# Mutations in a Nanobody Against Immunity Protein 8

Target, Immunity protein 8 from Paenibacillaceae: MLVIKALTKIFEDWGDDIDDFYITYHVDISPKEINGASDLFSFELISPRRLERMVGQGDIIIGRGHIITGDFNEKKLEETLRHIINKCSDGDINKANHNLSKYFRWEMDE

Starting nanobody, numbered sequentially along the chain: EVQLVESGGGLVQTGDSLRLSCAASGSNVSNSPMAWFRQAPGKQRELVARVFGGGTTNYADFAKVRFTISRDTAKQTVYLQMSSLRPEDTAVYYCAVKYDDTSYWGQGTQVTVSS

In silico complex, binder last:
Amino acid sequence: MLVIKALTKIFEDWGDDIDDFYITYHVDISPKEINGASDLFSFELISPRRLERMVGQGDIIIGRGHIITGDFNEKKLEETLRHIINKCSDGDINKANHNLSKYFRWEMDE
Amino acid sequence: EVQLVESGGGLVQTGDSLRLSCAASGSNVSNSPMAWFRQAPGKQRELVARVFGGGTTNYADFAKVRFTISRDTAKQTVYLQMSSLRPEDTAVYYCAVKYDDTSYWGQGTQVTVSS
């Protein structure tokens, strides 16, 4: 069973509007029984207002590694992450990390 | 569908404190992001402080030390506690909420800080 070992904000951009934010997270994931080692992934938490502005300025966003939400709520974010990670679980850690890389950027991805 | 009414503005002296209130009605905004903005004559409207549905708060640089945003969800009211007021804080203060992907604004309340 995969678990979150750490969830860390790396960069924060809060913008000048009510719901304008773009935050990069690192998430450390490993099997529950493994201590002292984890695989590092990253993703962005982005508000629809920020997304609208970026694409309105001509940016193209592919979507992988982005979680879109209209409100900043870390409890709900963690709940969502646990759900995704549970769906990605596999007895083979290499397969599990491959599954996780479909949602997140795997920082040691080959 | 959401109405916001600000109150608590007025004329105060440099160094005074003042508490603004913003009451919401028409819909339940307890889990919606809410914010205070201000606009001085001849200037662009600027964010002062905001509170998200999970309770996290965020402030403009000029407000971080002197202002506190808070929310009473039972009363559907957001507050802005302002302390150590300065003449440059003189502005119309607006409350806003993002509800159901739409921004709603109050009418504004005037704060005037005399030297």

Every structure and binding outcome described here was predicted by computation rather than measured.

## P33H/G53Y

P33H/G53Y on the binder sent predicted binding far below that of the starting design. Originally, Pro33 in CDR1 rested against target Asp71, and the backbone of Gly53 in CDR2 hydrogen-bonded to the same residue. With both enlarged, no reliable pose emerged, perhaps because the rings crowded this contact.

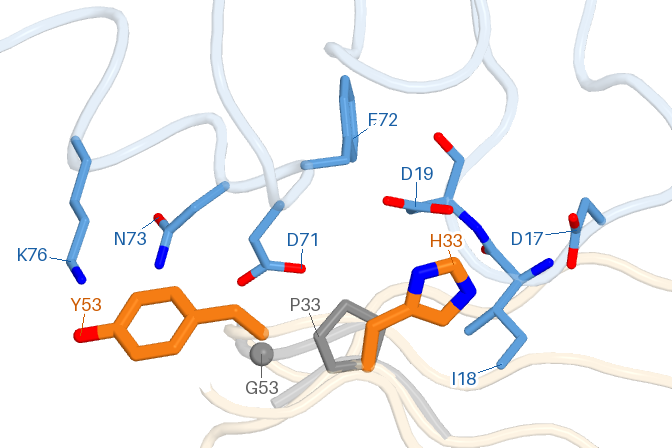
P33H/G53Y overlaid on the earlier pose near target Ile18 and Asp71, with old side chains gray, new ones orange and target residues blue. In every panel, a dashed line is a polar contact in that particular model; only those that persist from model to model count as bonds in the text.

## P33V/G53M

For variant P33V/G53M, computed affinity decreased sharply relative to the starting design. The same partners of target Asp71 became aliphatic, and the complex could not be modelled with confidence. Nonpolar bulk may have been unwelcome beside a carboxylate.

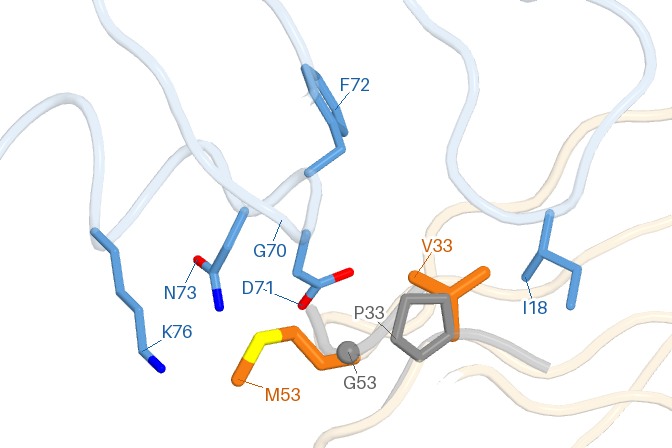
P33V/G53M overlaid on the earlier pose near target Ile18, Asp71 and Phe72.

## G53S/S103Q

The binder with G53S/S103Q was expected to bind more avidly than the starting design. Ser53 kept the backbone bond to target Asp71 and added side-chain hydrogen bonds to Asp71 and Asn73. In CDR3, Ser103 had only grazed target Ile18, whereas the longer Gln103 packed against it and hydrogen-bonded to Asp17. Either mutation could have helped, and the pair became the current lead.

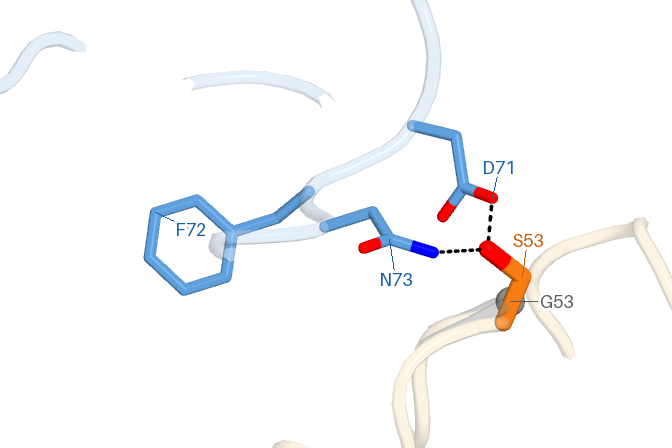
G53S beside target Asp71, Phe72 and Asn73.

## F52L/S53W

With F52L/S53W, predicted binding worsened greatly against the current lead. Binder Phe52 had nestled among target Trp14, Phe21 and Phe72, while Ser53 bonded to target Asp71 and Asn73. No dependable pose remained, plausibly because leucine covered the aromatic patch poorly or tryptophan overfilled the serine's site.

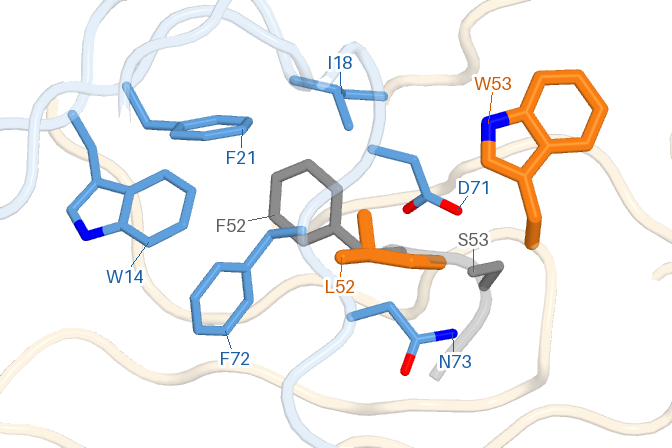
F52L/S53W with target Trp14, Phe21, Asp71 and Phe72.

## N31D/A35Y

The computed outcome for N31D/A35Y, compared with the current lead, was a heavy loss. In CDR1, Asn31 had brushed target Asp71, and Ala35 had lain against target Ile18. The variant could not be placed reliably, so repulsion between aspartates and crowding by tyrosine remained conjectures.

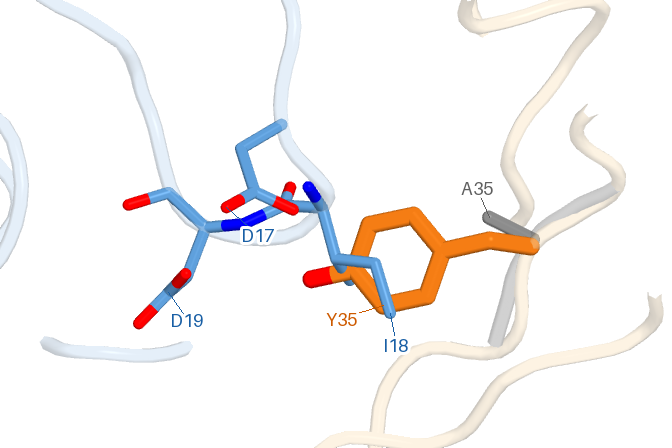
A35Y overlaid on the earlier pose near target Asp17, Ile18 and Asp19.

## F52T/S53M

The F52T/S53M variant was predicted to bind much more weakly than the current lead. Threonine removed the binder ring that had met target Trp14, Phe21 and Phe72, and methionine removed the hydroxyl bonded to target Asp71 and Asn73. Either loss could explain why no convincing complex emerged.

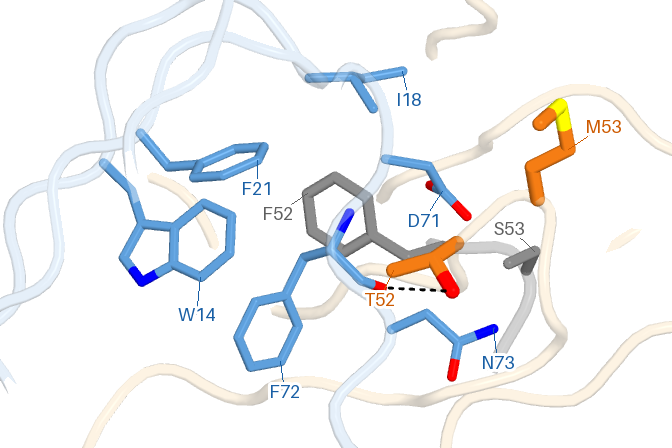
F52T/S53M with target Trp14, Phe21, Phe72 and Asn73.

## R50G/T57I

R50G/T57I on the binder raised predicted binding above the current lead. In CDR2, Arg50 had touched target Trp14 and Ile18 and hydrogen-bonded to the backbone of Gly15, Asp17, Ile18 and Asp20. Gly50 made no lasting contact, nor did either residue at binder position 57.

The pose shifted, however. Framework Arg45 formed a salt bridge with target Asp16, binder Phe37 packed against that aspartate, and binder Leu47 moved from it to target Trp14. Removing the long arginine may have allowed this reseating, although its effect was not isolated. Both mutations were carried forward.

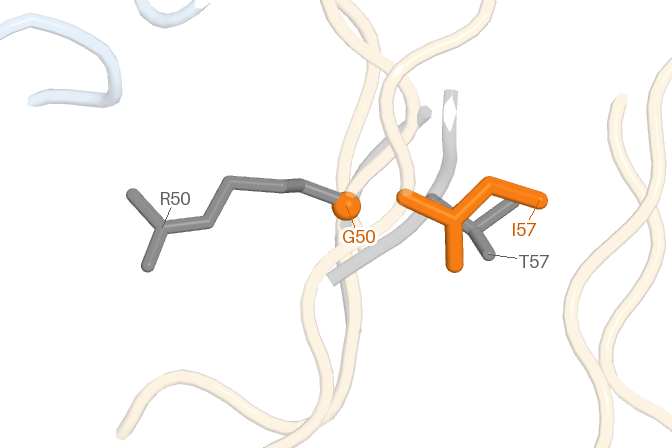
R50G/T57I with the old binder overlaid on the new pose and no target residue near enough to draw.

## S53A/K98D

For variant S53A/K98D, modelled affinity decreased relative to the current lead. Binder Ala53 exchanged the serine's hydrogen bond to target Asp71 for a backbone bond with Phe72. In CDR3, Lys98 had formed salt bridges with target Asp17 and Asp19. Asp98 still touched target Ile18 but brought negative charge near Asp19 and Asp71, making repulsion a likely contributor.

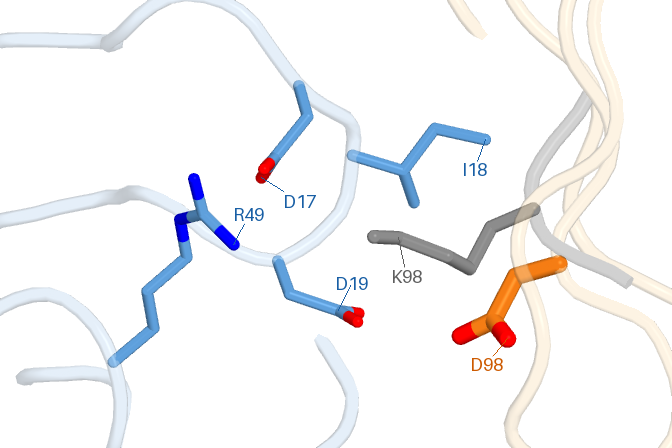
K98D among target Asp17, Ile18, Asp19 and Arg49.

## S53G/A96V

The binder with S53G/A96V was expected to bind more avidly than the current lead. The restored Gly53 gave up the serine's contacts with target Asp71 and Asn73 and bonded backbone to backbone with Phe72. In CDR3, Val96 only skimmed target Ile18, as alanine had, while binder Lys98 gained a hydrogen bond to the backbone of target Gly70. The contacts did not reveal which mutation mattered more, and both were kept.

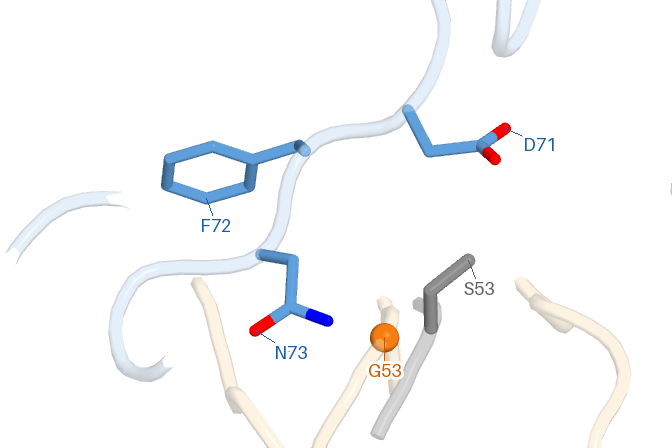
S53G beside target Asp71, Phe72 and Asn73.

## P33Q/Q103S

With P33Q/Q103S, predicted binding fell far below the current lead. Binder Gln33 pressed against target Ile18, which proline had scarcely reached. Binder Ser103 retained the glutamine's hydrogen bond to target Asp17 and added one to the Ile18 backbone, but lost that to Asp19. The pose moved, taking binder Phe37 from target Asp16 and Asp17 to Trp14, which may have been a poorer fit.

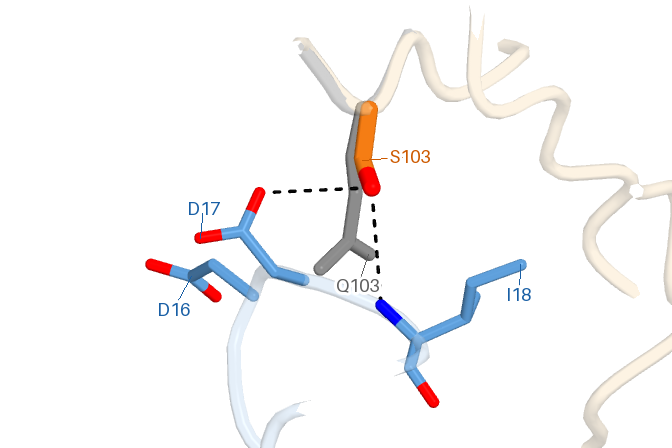
Q103S near target Asp16, Asp17 and Ile18, with the old binder overlaid on the new pose.

## F52L/T56A

The computed outcome for F52L/T56A, set against the current lead, was a large loss. Binder Phe52 had contacted target Trp14, Ile18 and Phe72, while Thr56 in CDR2 lay against target Phe72 and Glu74 and bonded to the latter's backbone. No trustworthy pose was found, possibly because both mutations thinned the packing around target Phe72.

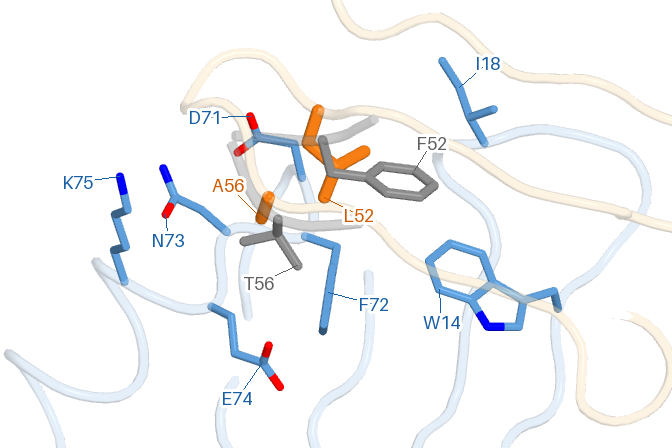
F52L/T56A with target Trp14, Ile18, Phe72 and Glu74.

## F52L/G54L

The F52L/G54L variant was predicted to show far weaker binding than the current lead. The binder again lost its ring against target Trp14, Ile18 and Phe72, and gained bulk where Gly54 had lightly touched target Asn73 and Lys75. Its placement was uncertain, and lost packing or a strained CDR2 could have been responsible.

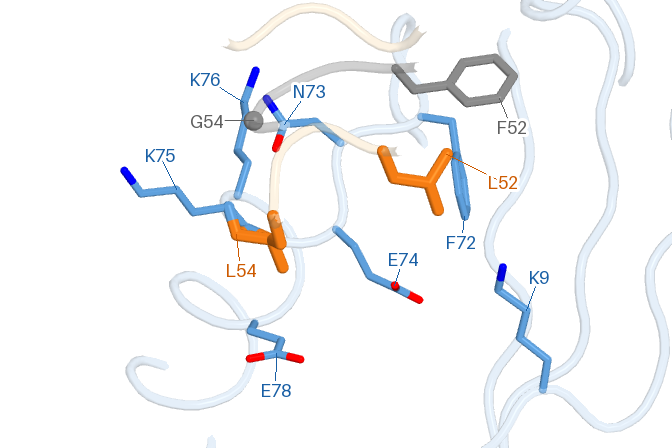
F52L/G54L near target Phe72, Asn73 and Lys75.

## N58M/K98T

N58M/K98T on the binder brought predicted binding steeply down from the current lead. Asn58 in CDR2 had hydrogen-bonded to target Lys9 and Glu12 and touched Phe72, and binder Lys98 had formed salt bridges with target Asp19 and Asp71. Methionine lacks the amide and threonine the charge, which may explain the absence of a credible pose.

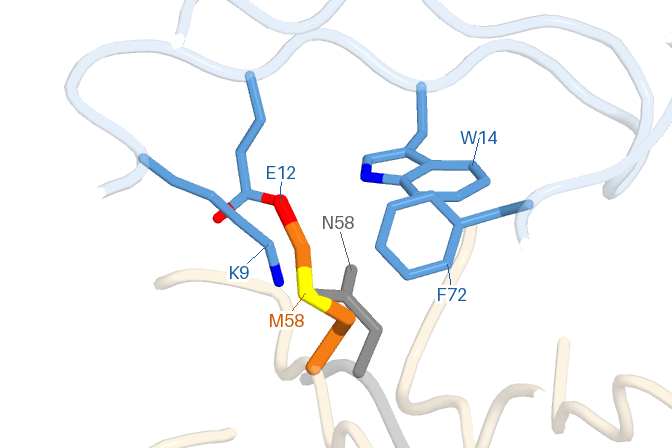
N58M with target Lys9, Glu12, Trp14 and Phe72.

## G53E/Q103Y

For variant G53E/Q103Y, computed affinity dropped greatly relative to the current lead. Binder Gly53 had bonded to the backbone of target Phe72, and binder Gln103 to target Asp17 and Asp19. The new contacts could not be established, but glutamate may have been repelled by target Asp71, and tyrosine may have fitted poorly where a flexible amide had sat.

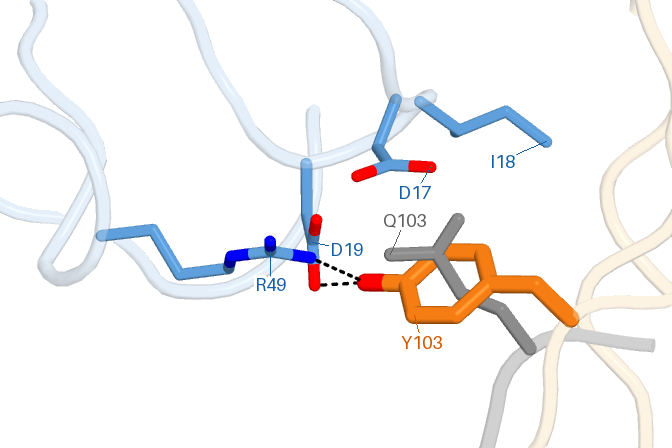
Q103Y near target Asp17, Ile18, Asp19 and Arg49.

## P33Y/G53L

The binder with P33Y/G53L was expected to bind much less avidly than the current lead. Pro33 had made glancing contact with target Ile18, and Gly53 had paired with the backbone of target Phe72. Enlarging both once more left the pose unresolved, consistent with limited room.

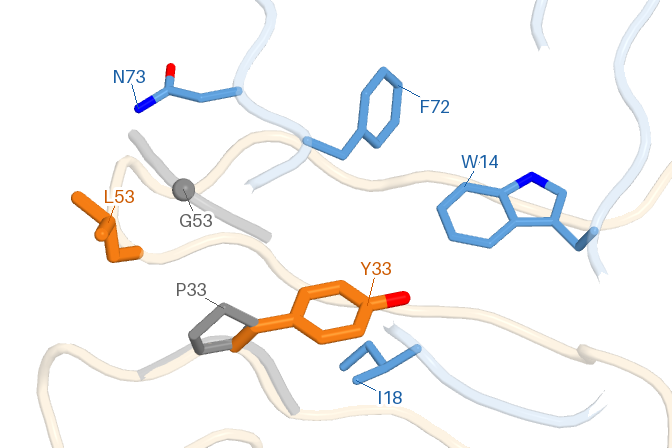
P33Y/G53L overlaid on the earlier pose near target Trp14, Ile18 and Phe72.

## G53P/G54M

With G53P/G54M, modelled binding worsened severely against the current lead. The binder's glycines had lain along target Phe72, Asn73 and Lys75, and no reliable pose survived their replacement. Proline restricts the backbone and lacks an amide hydrogen, so it may have broken the bond to target Phe72, while methionine may have added crowding.

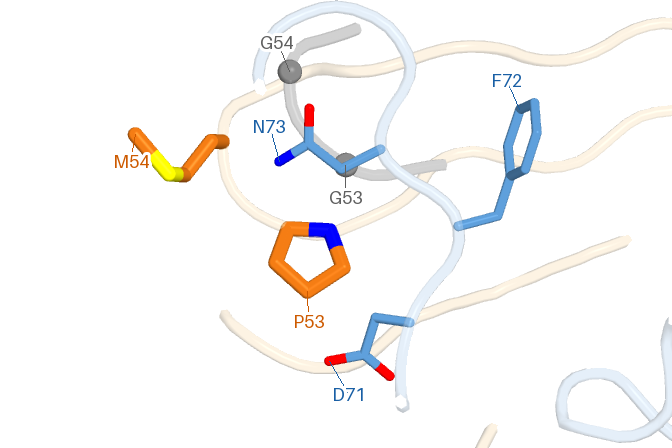
G53P/G54M beside target Asp71, Phe72 and Asn73.

## N58D/Q103S

The predicted outcome for N58D/Q103S, compared with the current lead, was about even. Binder Asp58 replaced hydrogen bonds to target Lys9 and Glu12 with a salt bridge to Lys9 and a hydrogen bond to Trp14, but sat near the like charge of Glu12. Binder Ser103 kept only the hydrogen bond to target Asp17. Gains and losses may have cancelled, and the lead was unchanged. The result hinted that P33Q had driven the loss in P33Q/Q103S, unless N58D compensated here.

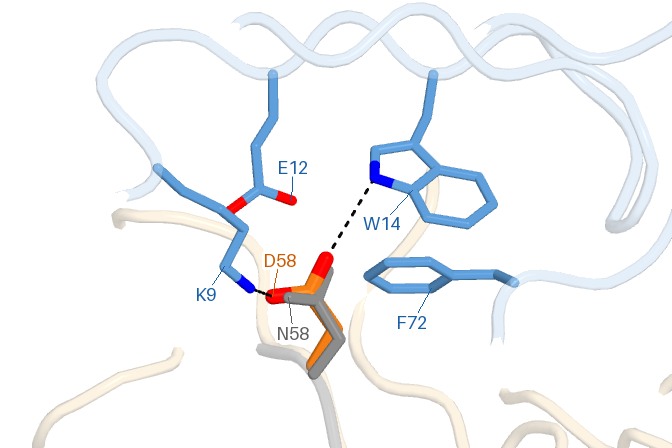
N58D with target Lys9, Glu12, Trp14 and Phe72.

## R50G/T57I/A96V/S103Q and what the target favored

The best design came from the S53G/A96V step and differed from the start by R50G/T57I/A96V/S103Q. It was predicted to bind far better than the starting nanobody, with a confidently modelled interface.

Final sequence: EVQLVESGGGLVQTGDSLRLSCAASGSNVSNSPMAWFRQAPGKQRELVAGVFGGGTINYADFAKVRFTISRDTAKQTVYLQMSSLRPEDTAVYYCVVKYDDTQYWGQGTQVTVSS

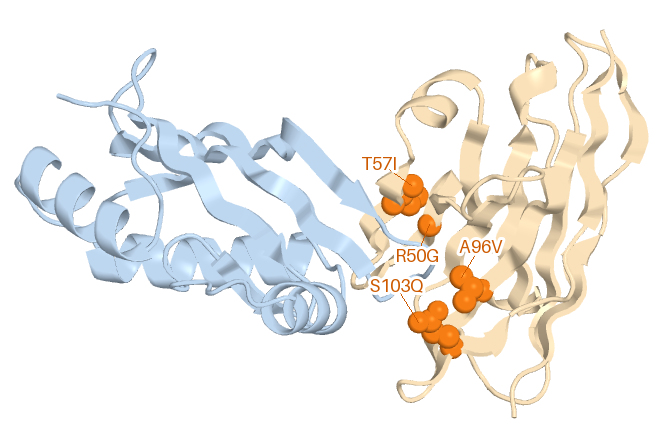
The final complex, with the target pale blue, the binder pale orange and the side chains changed by R50G/T57I/A96V/S103Q as orange spheres.

Because mutations came in pairs, preferences at single positions remained inferences. The predictions favored hydrophobic cover for target Trp14, Ile18 and Phe72, supplied by the binder's aromatic Phe52 with help from Phe37, Leu47 and Thr56. Around this patch, they favored positive charge and hydrogen-bond donors: binder Lys98 facing target Asp19 and Asp71, and binder Gln103 facing target Asp17 and Asp19. Binder position 58 suited a short polar side chain near target Lys9, with aspartate there and serine at 103 tolerated together.

The predictions also favored glycine or serine at binder position 53, and glycine at 50 alongside isoleucine at 57, despite the arginine's lost hydrogen bonds. They disfavored variants that replaced binder Pro33, put bulk at 35, 53 or 54, removed the ring at 52, or removed or reversed the charge at 98.